# Reading a charged and greasy surface: a nanobody against an HxlR-family regulator

Some protein surfaces ask a binder for two things at once. This one, on a transcriptional regulator of the HxlR family from Ferroglobus, mixes arginines and a lysine with glutamates, and threads greasy side chains between them. A binder must pair charges without stranding them, and cover oily patches without crowding its own loops. The binder here is a nanobody, which reaches the target mainly through its three CDR loops. Structures and binding verdicts alike are computed, the verdicts from scores on predicted interfaces; nothing is measured.

Target sequence: MNTTKPFSIAAEILAKKWSLIIVHLLIDGEKRFSELEKSIKDISPKVLSLTLFTLQKYGIVEREVETTSPIKVKYKLTEKGRELAKIVEEIREWSERWSNF

Starting nanobody: DVQLVESGGGLVQAGGSLRVSCAASGRTFSDYDSGWFRQAPGKEREFVAAIIWIDGDTYYADSVKGRFTISRDSAKNTVYLQMNSLKPEDTAVYYCAAARGGALFDDDSGDRYKYWGQGTQVTVSS

Structure prediction before any mutation:
């Protein structure tokens, strides 16, 4: 039984520190790049862009661009992303139960 | 500190073509979204075209779609706007802009359009 292939996408997503946090932040609605950047302490704009691109590549996040004036760019969870978000919330709850913060 | 310099503007007959260029200091376009905006006399500056640094996706205002093409040469740190089928309505000062992520376009940010060129005049005569 090949156990590595089912984990390939999940491993790439979970290996990025900020992926779970970004998914969590998008649960309650779409966000602009600047809103995500402000919500994540110490993330650089370059790292945020790269992480969002990875999430888009795997169909978790979608970038919406309105090209009228003024132009607006927002990020939101896809249907697939909302399924992942449920898992992310379980991970967060597990982490809180085992945390000594 | 980013410096942007536009060039290539001028006078052209309606139906003609023109290419404007934007050269940037350092490695700006390897890490920045970039785009073109324009401002006609008595009007607010408006979006024309953008290219996203990370994936190369392009976006155009409806008024120029199919006529204008934005492109980038990362080796030269330069962004181009090829303008075909020009109309008198396209007459404006064209500005190059660069910013990270969605900030190029975020109207609510005081940092929106953080880096602007000085502009290049495009005049389309009938």
């Amino acid at each position: 039984m090949n156990t590595t292939k089912p984990f390939s996408i999940a491993a790439e997503i979970l290996a990025k520190k900020w992926s779970l946090i970004i998914v969590h932040l998008l649960i309650d609605g779409e966000k602009r790049f600047s809103e995500l950047e402000k919500s994540i302490k110490d993330i650089s704009p370059k790292v945020l862009s790269l992480t969002l691109f990875t999430l888009q590549k795997y169909g978790i996040v979608e970038r919406e661009v309105e090209t009228t004036s003024p132009i607006k760019v927002k990020y939101k969870l896809t249907e697939k992303g909302r399924e992942l978000a449920k898992i992310v919330e379980e991970i967060r709850e597990w982490s809180e139960r085992w945390s000594n913060f | 500190d980013v410096q942007l310099v536009e060039s290539g503007g001028g006078l052209v007959q309606a139906g003609g073509s023109l290419r404007v260029s934007c050269a940037a200091s350092g490695r700006t376009f390897s890490d920045y979204d970039s785009g073109w905006f324009r401002q006609a006399p008595g009007k607010e500056r408006e979006f024309v075209a953008a290219i996203i640094w990370i994936d190369g996706d392009t976006y155009y205002a409806d008024s120029v779609k199919g006529r204008f093409t934005i492109s980038r040469d990362s080796a030269k740190n330069t962004v181009y706007l090829q303008m075909n089928s020009l109309k008198p309505e396209d007459t404006a000062v064209y500005y190059c802009a660069a910013a990270r992520g969605g900030a190029l376009f975020d109207d609510d940010s005081g940092d929106r359009y953080k880096y602007w060129g000085q502009g290049t005049q495009v005049t389309v005569s009938s």

Residues are numbered sequentially along each chain. Each step modifies the best design so far, called the reference.

## 1. Tyr59 and Gly101

Does binding survive methionine in place of Tyr59 and arginine in place of Gly101 intact? No, it is predicted to weaken, so the starting design remains the reference. Tyr59, in CDR2, hydrogen-bonds to the target's Arg63 and lies against its Val65. Gly101, in CDR3, only grazes Phe33 and Ser49. The model does not place the new side chains reliably, but methionine lacks tyrosine's hydroxyl, which probably costs the polar contact.

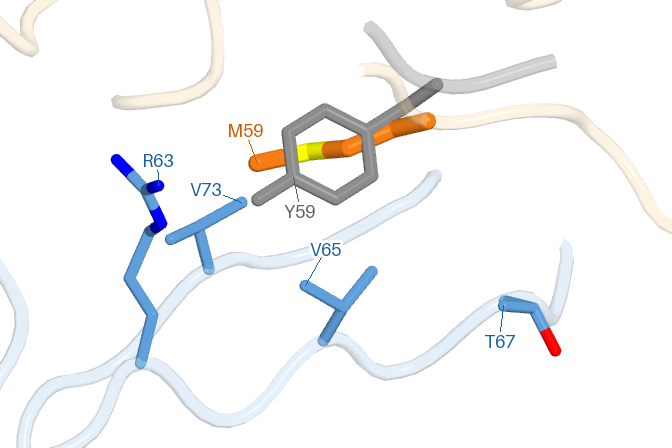
Methionine in place of Tyr59, with the old side chain gray, the new one orange and target residues Arg63, Val65, Thr67 and Val73 blue. The close-ups each come from a single predicted structure, whose polar contacts are dashed; the text goes by what most predictions agree on, which may be fewer bonds.

## 2. Arg100 and Phe105

Does the variant with glutamine in place of Arg100 and lysine in place of Phe105 lose affinity for the target? Yes, some affinity is predicted to be lost, and the reference stays. Both residues are in CDR3: Arg100 rests on the target's Pro45, and Phe105 covers Ile71 and Val73. The new contacts are uncertain. Lysine probably suits this spot poorly, since it brings positive charge to a loop that also faces the target's Arg32.

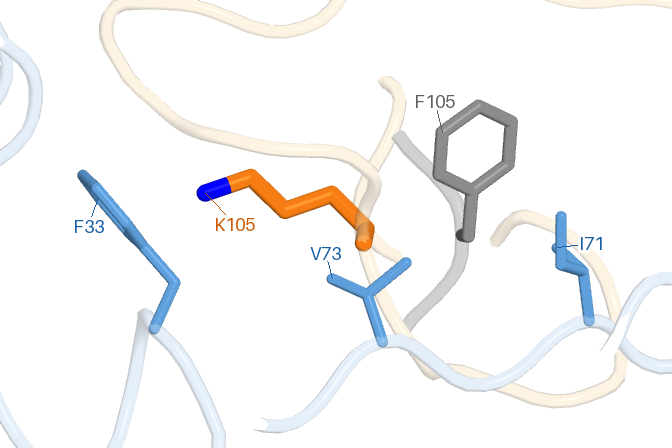
Lysine in place of Phe105, laid onto the earlier design's pose, near target residues Phe33, Ile71 and Val73.

## 3. Trp53, Asp57 and Tyr59

Describe the change in predicted affinity resulting from three CDR2 mutations: glutamine in place of Trp53, glutamine in place of Asp57, and tryptophan in place of Tyr59. Predicted affinity falls, and the reference is kept. Trp53 covers the target's Lys46 and Leu50, while Asp57 forms a salt bridge with Arg63 and Tyr59 hydrogen-bonds to it. No dependable new contacts emerge. Glutamine has neither tryptophan's aromatic surface nor aspartate's charge, a likely part of the loss.

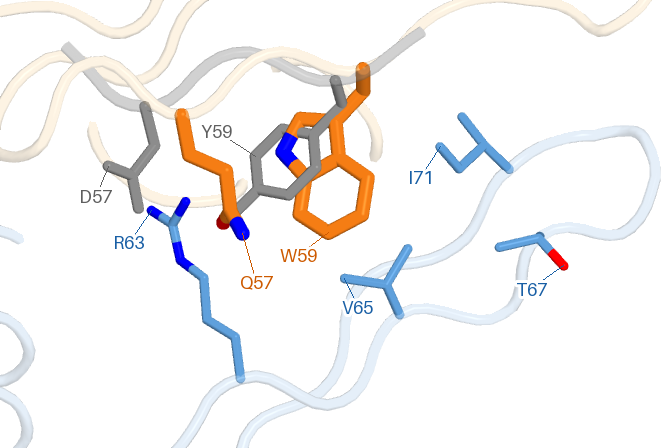
Tryptophan in place of Tyr59 and glutamine in place of Asp57, near target residues Arg63, Val65, Thr67 and Ile71.

## 4. Leu104

True or false: phenylalanine in place of Leu104 strengthens binding to the target. True, binding is predicted to improve, and this variant becomes the reference. Leu104 sits in CDR3 without a steady target contact, and so does its replacement. The gains appear elsewhere: Gly102's backbone hydrogen-bonds to the target's Ser49, and Tyr113 both hydrogen-bonds to and leans on Glu37. The effect therefore looks indirect, and the contacts do not show how it arises.

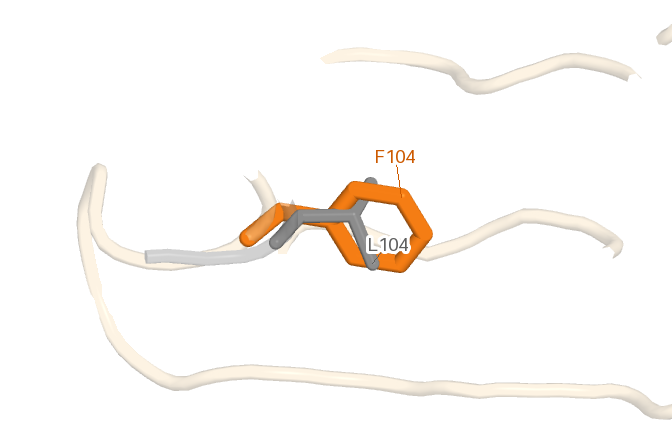
Phenylalanine in place of Leu104, with no target residue close enough to be drawn.

## 5. Ile52, Gly101 and Phe105

Should we expect glutamate in place of Ile52, arginine in place of Gly101 and isoleucine in place of Phe105 to leave binding intact, or change it? Change it, much for the worse by prediction; the reference stands. Ile52, in CDR2, lightly touches the target's Arg63, Gly101 skims Phe33, Pro45 and Ser49, and Phe105 covers Ile71 and Val73. None of the replacements settles into a trustworthy position. Arginine's bulk where glycine sat is one plausible problem, but the three effects cannot be separated.

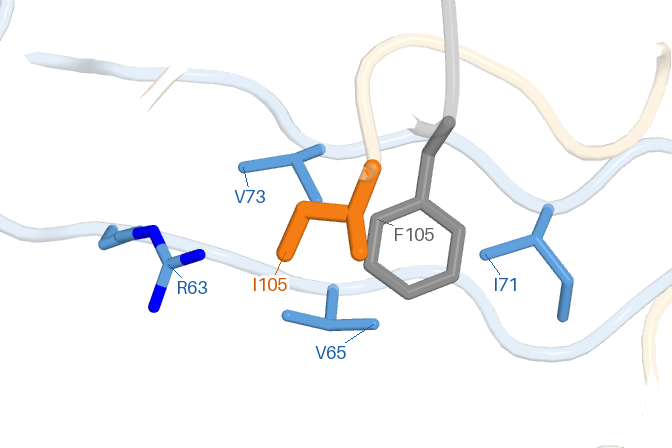
Isoleucine in place of Phe105, near target residues Arg63, Val65, Ile71 and Val73.

## 6. Gly102, Asp106 and Asp108

Does binding survive three CDR3 mutations intact: serine in place of Gly102, asparagine in place of Asp106, and glycine in place of Asp108? No, it is predicted to weaken greatly, and the reference is unchanged. Both aspartates form salt bridges with the target's Arg32, and Asp106 also hydrogen-bonds to Ser34. Gly102 offers its backbone to Ser49. The new arrangement is unclear, but removing two negative charges opposite an arginine probably hurts.

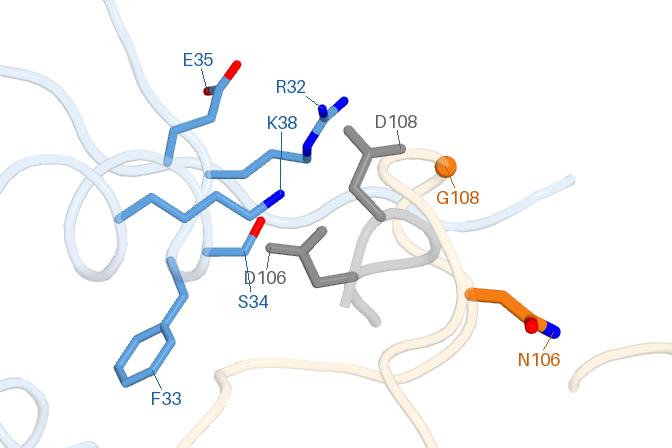
Asparagine in place of Asp106 and glycine in place of Asp108, laid onto the earlier design's pose, near target residues Arg32, Phe33, Ser34, Glu35 and Lys38.

## 7. Trp53 and Asp106

Does the variant with glutamate in place of Trp53 and asparagine in place of Asp106 lose affinity for the target? Yes, a large loss is predicted, and the reference stays put. Trp53 spreads over the target's Lys46, Ser49 and Leu50; Asp106 holds Arg32 and Ser34. The model cannot say what replaces these contacts. Glutamate could attract Lys46, but it is a poor partner for greasy Leu50, and asparagine has no charge for Arg32. Either may contribute.

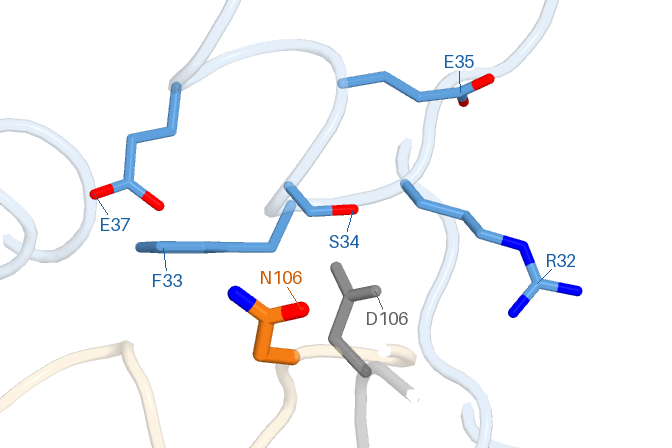
Asparagine in place of Asp106, near target residues Arg32, Phe33, Ser34, Glu35 and Glu37.

## 8. Ile54 and Phe105

Describe the change in predicted affinity resulting from valine in place of Ile54 and aspartate in place of Phe105. Predicted affinity rises, and both mutations carry forward into a new reference. In CDR2, Val54 keeps contact with the target's Ser49 and Phe53 but gives up Leu50. In CDR3, Asp105 gives up Ile71, keeps Val73, and gains a salt bridge with Arg32 and hydrogen bonds to Ser34. Opposite charges meeting at Arg32 probably help, though the valine's share is unknown.

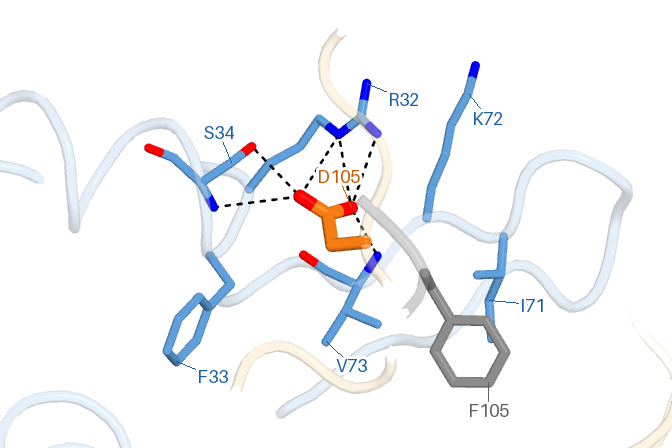
Aspartate in place of Phe105, near target residues Arg32, Phe33, Ser34, Ile71, Lys72 and Val73.

## 9. Gly102 and Asp105

True or false: leucine in place of Gly102 and phenylalanine in place of Asp105 strengthen binding to the target. False; binding is predicted to get much weaker, and the reference holds. Leu102 now covers the target's Val73, and Phe105 regains Ile71. In exchange, the polar contacts with Arg32 and Ser34 vanish, as does Tyr113's hydrogen bond to Glu37. Added greasy contact apparently does not repay the lost polar ones.

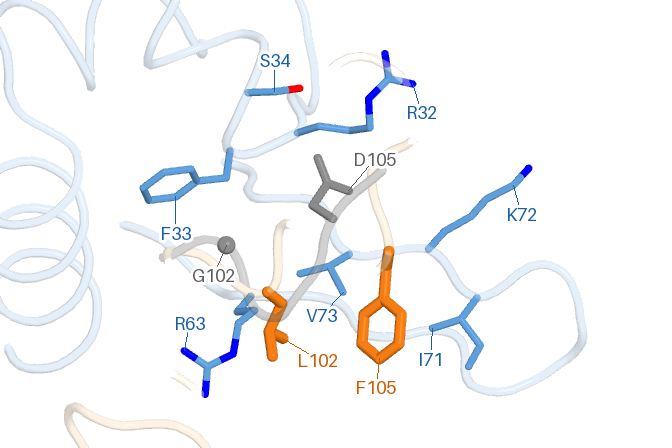
Phenylalanine in place of Asp105 and leucine in place of Gly102, near target residues Arg32, Phe33, Ser34, Arg63, Ile71, Lys72 and Val73.

## 10. Asp55, Asp106 and Arg112

Should we expect lysine in place of Asp55, valine in place of Asp106 and glycine in place of Arg112 to leave binding intact, or change it? Change it, far for the worse in the prediction, so the reference persists. Asp55, in CDR2, forms a salt bridge with the target's Arg63; Arg112, in CDR3, forms one with Glu37. Asp106 lies against Pro70. The new contacts are unresolved, but lysine facing Arg63 sets like charges together, a probable penalty.

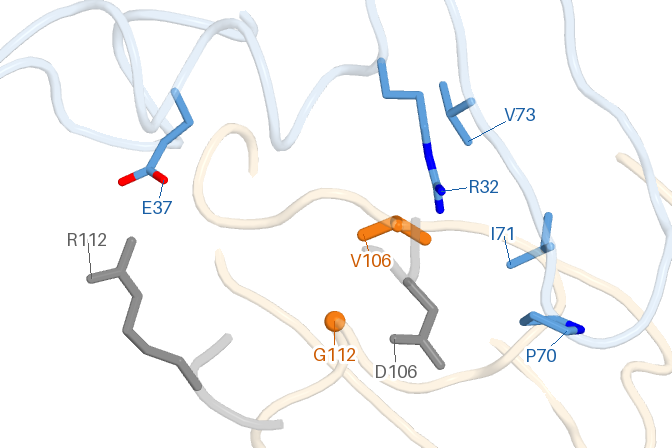
Valine in place of Asp106 and glycine in place of Arg112, laid onto the earlier design's pose, near target residues Arg32, Glu37, Pro70, Ile71 and Val73.

## 11. Ile52 and Asp55

Does binding survive valine in place of Ile52 and glutamate in place of Asp55 intact? No, it is predicted to weaken sharply, and the reference remains. Both residues are in CDR2 and meet the target's Arg63; Asp55 also touches Phe53. These are gentle swaps that preserve greasiness and charge, yet the new placement is doubtful. Perhaps the site is sensitive to side-chain size, but the contacts do not settle it.

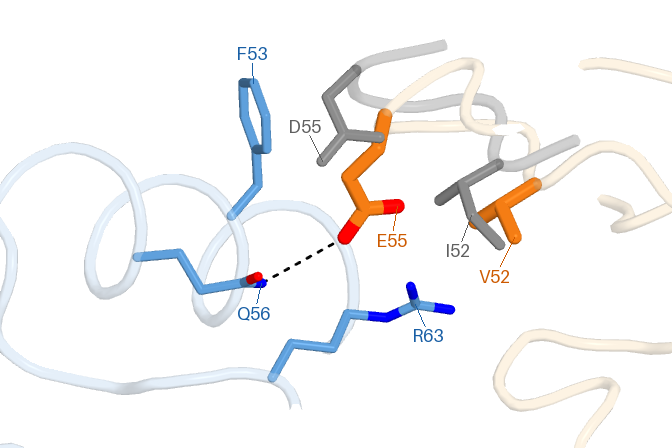
Glutamate in place of Asp55 and valine in place of Ile52, near target residues Phe53, Gln56 and Arg63.

## 12. Val54, Asp55 and Tyr59

Does the variant with isoleucine in place of Val54, threonine in place of Asp55 and histidine in place of Tyr59 lose affinity for the target? Yes, heavily, according to the prediction, and the reference is retained. Val54 touches the target's Ser49 and Phe53, while Asp55 and Tyr59 both engage Arg63. The replacements have no reliable placement. Threonine carries no charge to pair with Arg63, which is probably one cost among several.

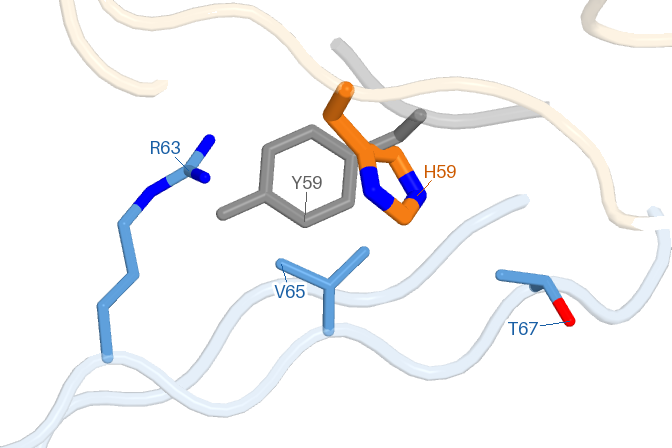
Histidine in place of Tyr59, near target residues Arg63, Val65 and Thr67.

## 13. Val54, Asp105 and Tyr113

Describe the change in predicted affinity resulting from serine in place of Val54, glutamate in place of Asp105 and aspartate in place of Tyr113. Predicted affinity rises, and all three mutations enter the new reference. Ser54 keeps the target's Phe53. Glu105 trades Arg32 and Ser34 for Pro70 and a hydrogen bond to Ile71's backbone. Asp113 keeps Pro45 but loses Glu37, while Arg100 gains Phe33 and Lys46. Glutamate's extra length may help it reach its new partners; the credit cannot be divided.

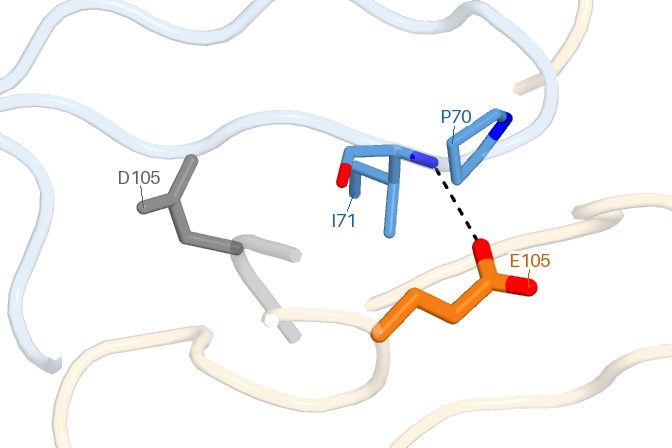
Glutamate in place of Asp105, with the old binder laid onto the new pose, near target residues Pro70 and Ile71.

## 14. Ser54, Gly102 and Glu105

True or false: valine in place of Ser54, leucine in place of Gly102 and aspartate in place of Glu105 strengthen binding to the target. False; binding is predicted to get weaker, and the reference stays. Val54 still meets the target's Phe53, Leu102 covers Val73, and Asp105 keeps the hydrogen bond to Ile71's backbone. Losses appear elsewhere: Phe37, in the framework, leaves Ile71, and Arg100 leaves Ser49. Gains and losses are mixed, so the contacts do not clearly explain the drop.

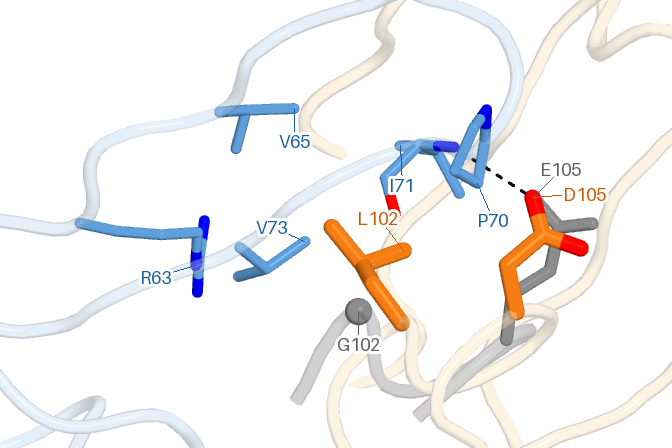
Aspartate in place of Glu105 and leucine in place of Gly102, near target residues Arg63, Val65, Pro70, Ile71 and Val73.

## 15. Asp31 and Asp113

Should we expect asparagine in place of Asp31 and leucine in place of Asp113 to leave binding intact, or change it? Change it, much for the worse as modelled, and the reference is kept. Asp31, in CDR1, makes only passing contact with the target's Lys46 and Ser49, and Asn31 makes none that lasts. Leu113 keeps Pro45 and adds Phe33. Meanwhile Asp57 and Tyr59 lose their polar contacts with Arg63, a likely part of the decline.

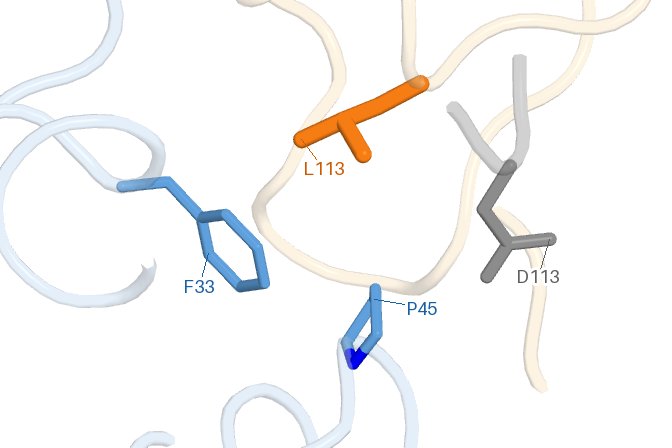
Leucine in place of Asp113, near target residues Phe33 and Pro45.

## 16. Glu105 and Arg112

Does binding survive isoleucine in place of Glu105 and alanine in place of Arg112 intact? No, it is predicted to weaken severely, leaving the reference as it was. Glu105 hydrogen-bonds to the backbone of the target's Ile71, and Arg112 forms a salt bridge with Glu37. Where the new side chains settle is uncertain, but neither can make a polar contact of that kind, which probably matters.

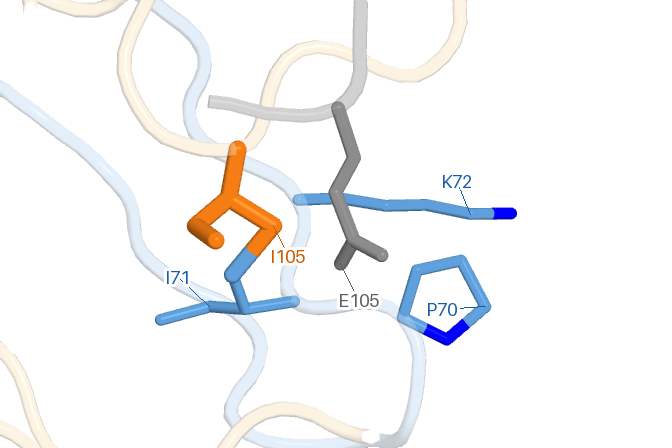
Isoleucine in place of Glu105, near target residues Pro70, Ile71 and Lys72.

## 17. Asp107

Does the variant with proline in place of Asp107 lose affinity for the target? No, affinity is predicted to be essentially preserved; with no gain, the reference keeps Asp107. This CDR3 residue merely brushes the target's Arg32, whereas Pro107 rests against it more fully. The aspartate's charge seems to contribute little here, perhaps because its contact is so slight.

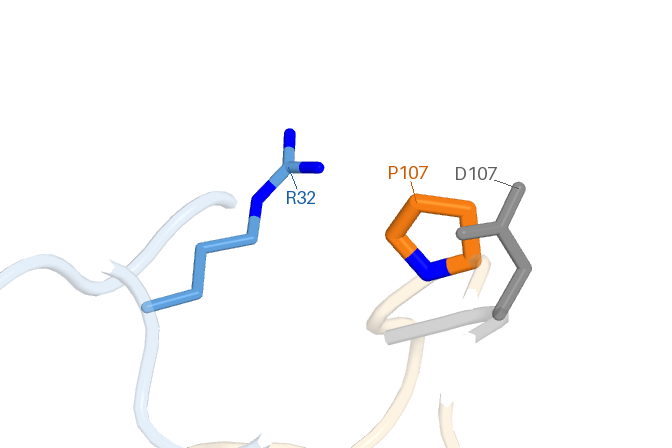
Proline in place of Asp107, near target residue Arg32.

## What this target wants from a binder

The best design is the reference from step 13. It carries phenylalanine at 104, serine at 54, glutamate at 105 and aspartate at 113, and its predicted binding is far stronger than the starting design's.

Final nanobody: DVQLVESGGGLVQAGGSLRVSCAASGRTFSDYDSGWFRQAPGKEREFVAAIIWSDGDTYYADSVKGRFTISRDSAKNTVYLQMNSLKPEDTAVYYCAAARGGAFEDDDSGDRDKYWGQGTQVTVSS

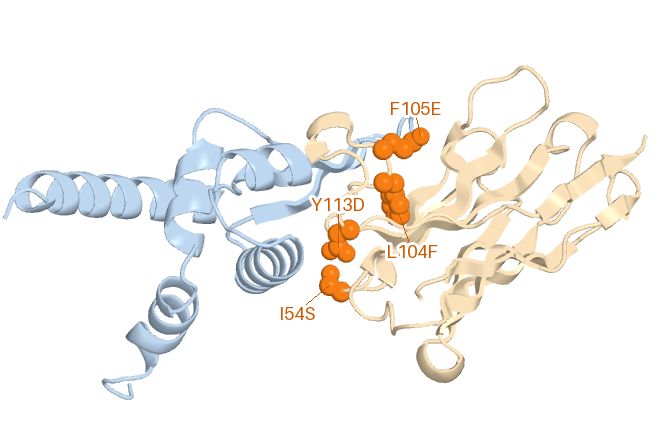
The whole final complex, with the target pale blue, the binder pale orange and the side chains that differ from the start shown as orange spheres.

In CDR2, the predictions favor aspartates at 55 and 57 and a tyrosine at 59, all facing the target's Arg63. Every replacement tried at these positions comes with a loss, even glutamate at 55. Trp53 supplies aromatic cover for Leu50 and Phe53, and polar substitutes fare poorly. At 54, the small serine appears in the best design.

In CDR3, they favor acids at 106 and 108, near Arg32 and Ser34, and an arginine at 112 to pair with Glu37. At 105, acids accompany both gains, while lysine, isoleucine and phenylalanine accompany losses. Glycines at 101 and 102 are best left small. Phenylalanine at 104 is the one improvement tested alone; position 107 looks tolerant.

What to avoid is positive charge toward Arg63, uncharged swaps for the key acids, and extra grease bought at the price of polar contacts. One blemish remains: Asp108 sits near the target's Glu35, a like charge. Most mutations arrived in groups, so these lessons are leanings of the predictions, not verdicts on single residues.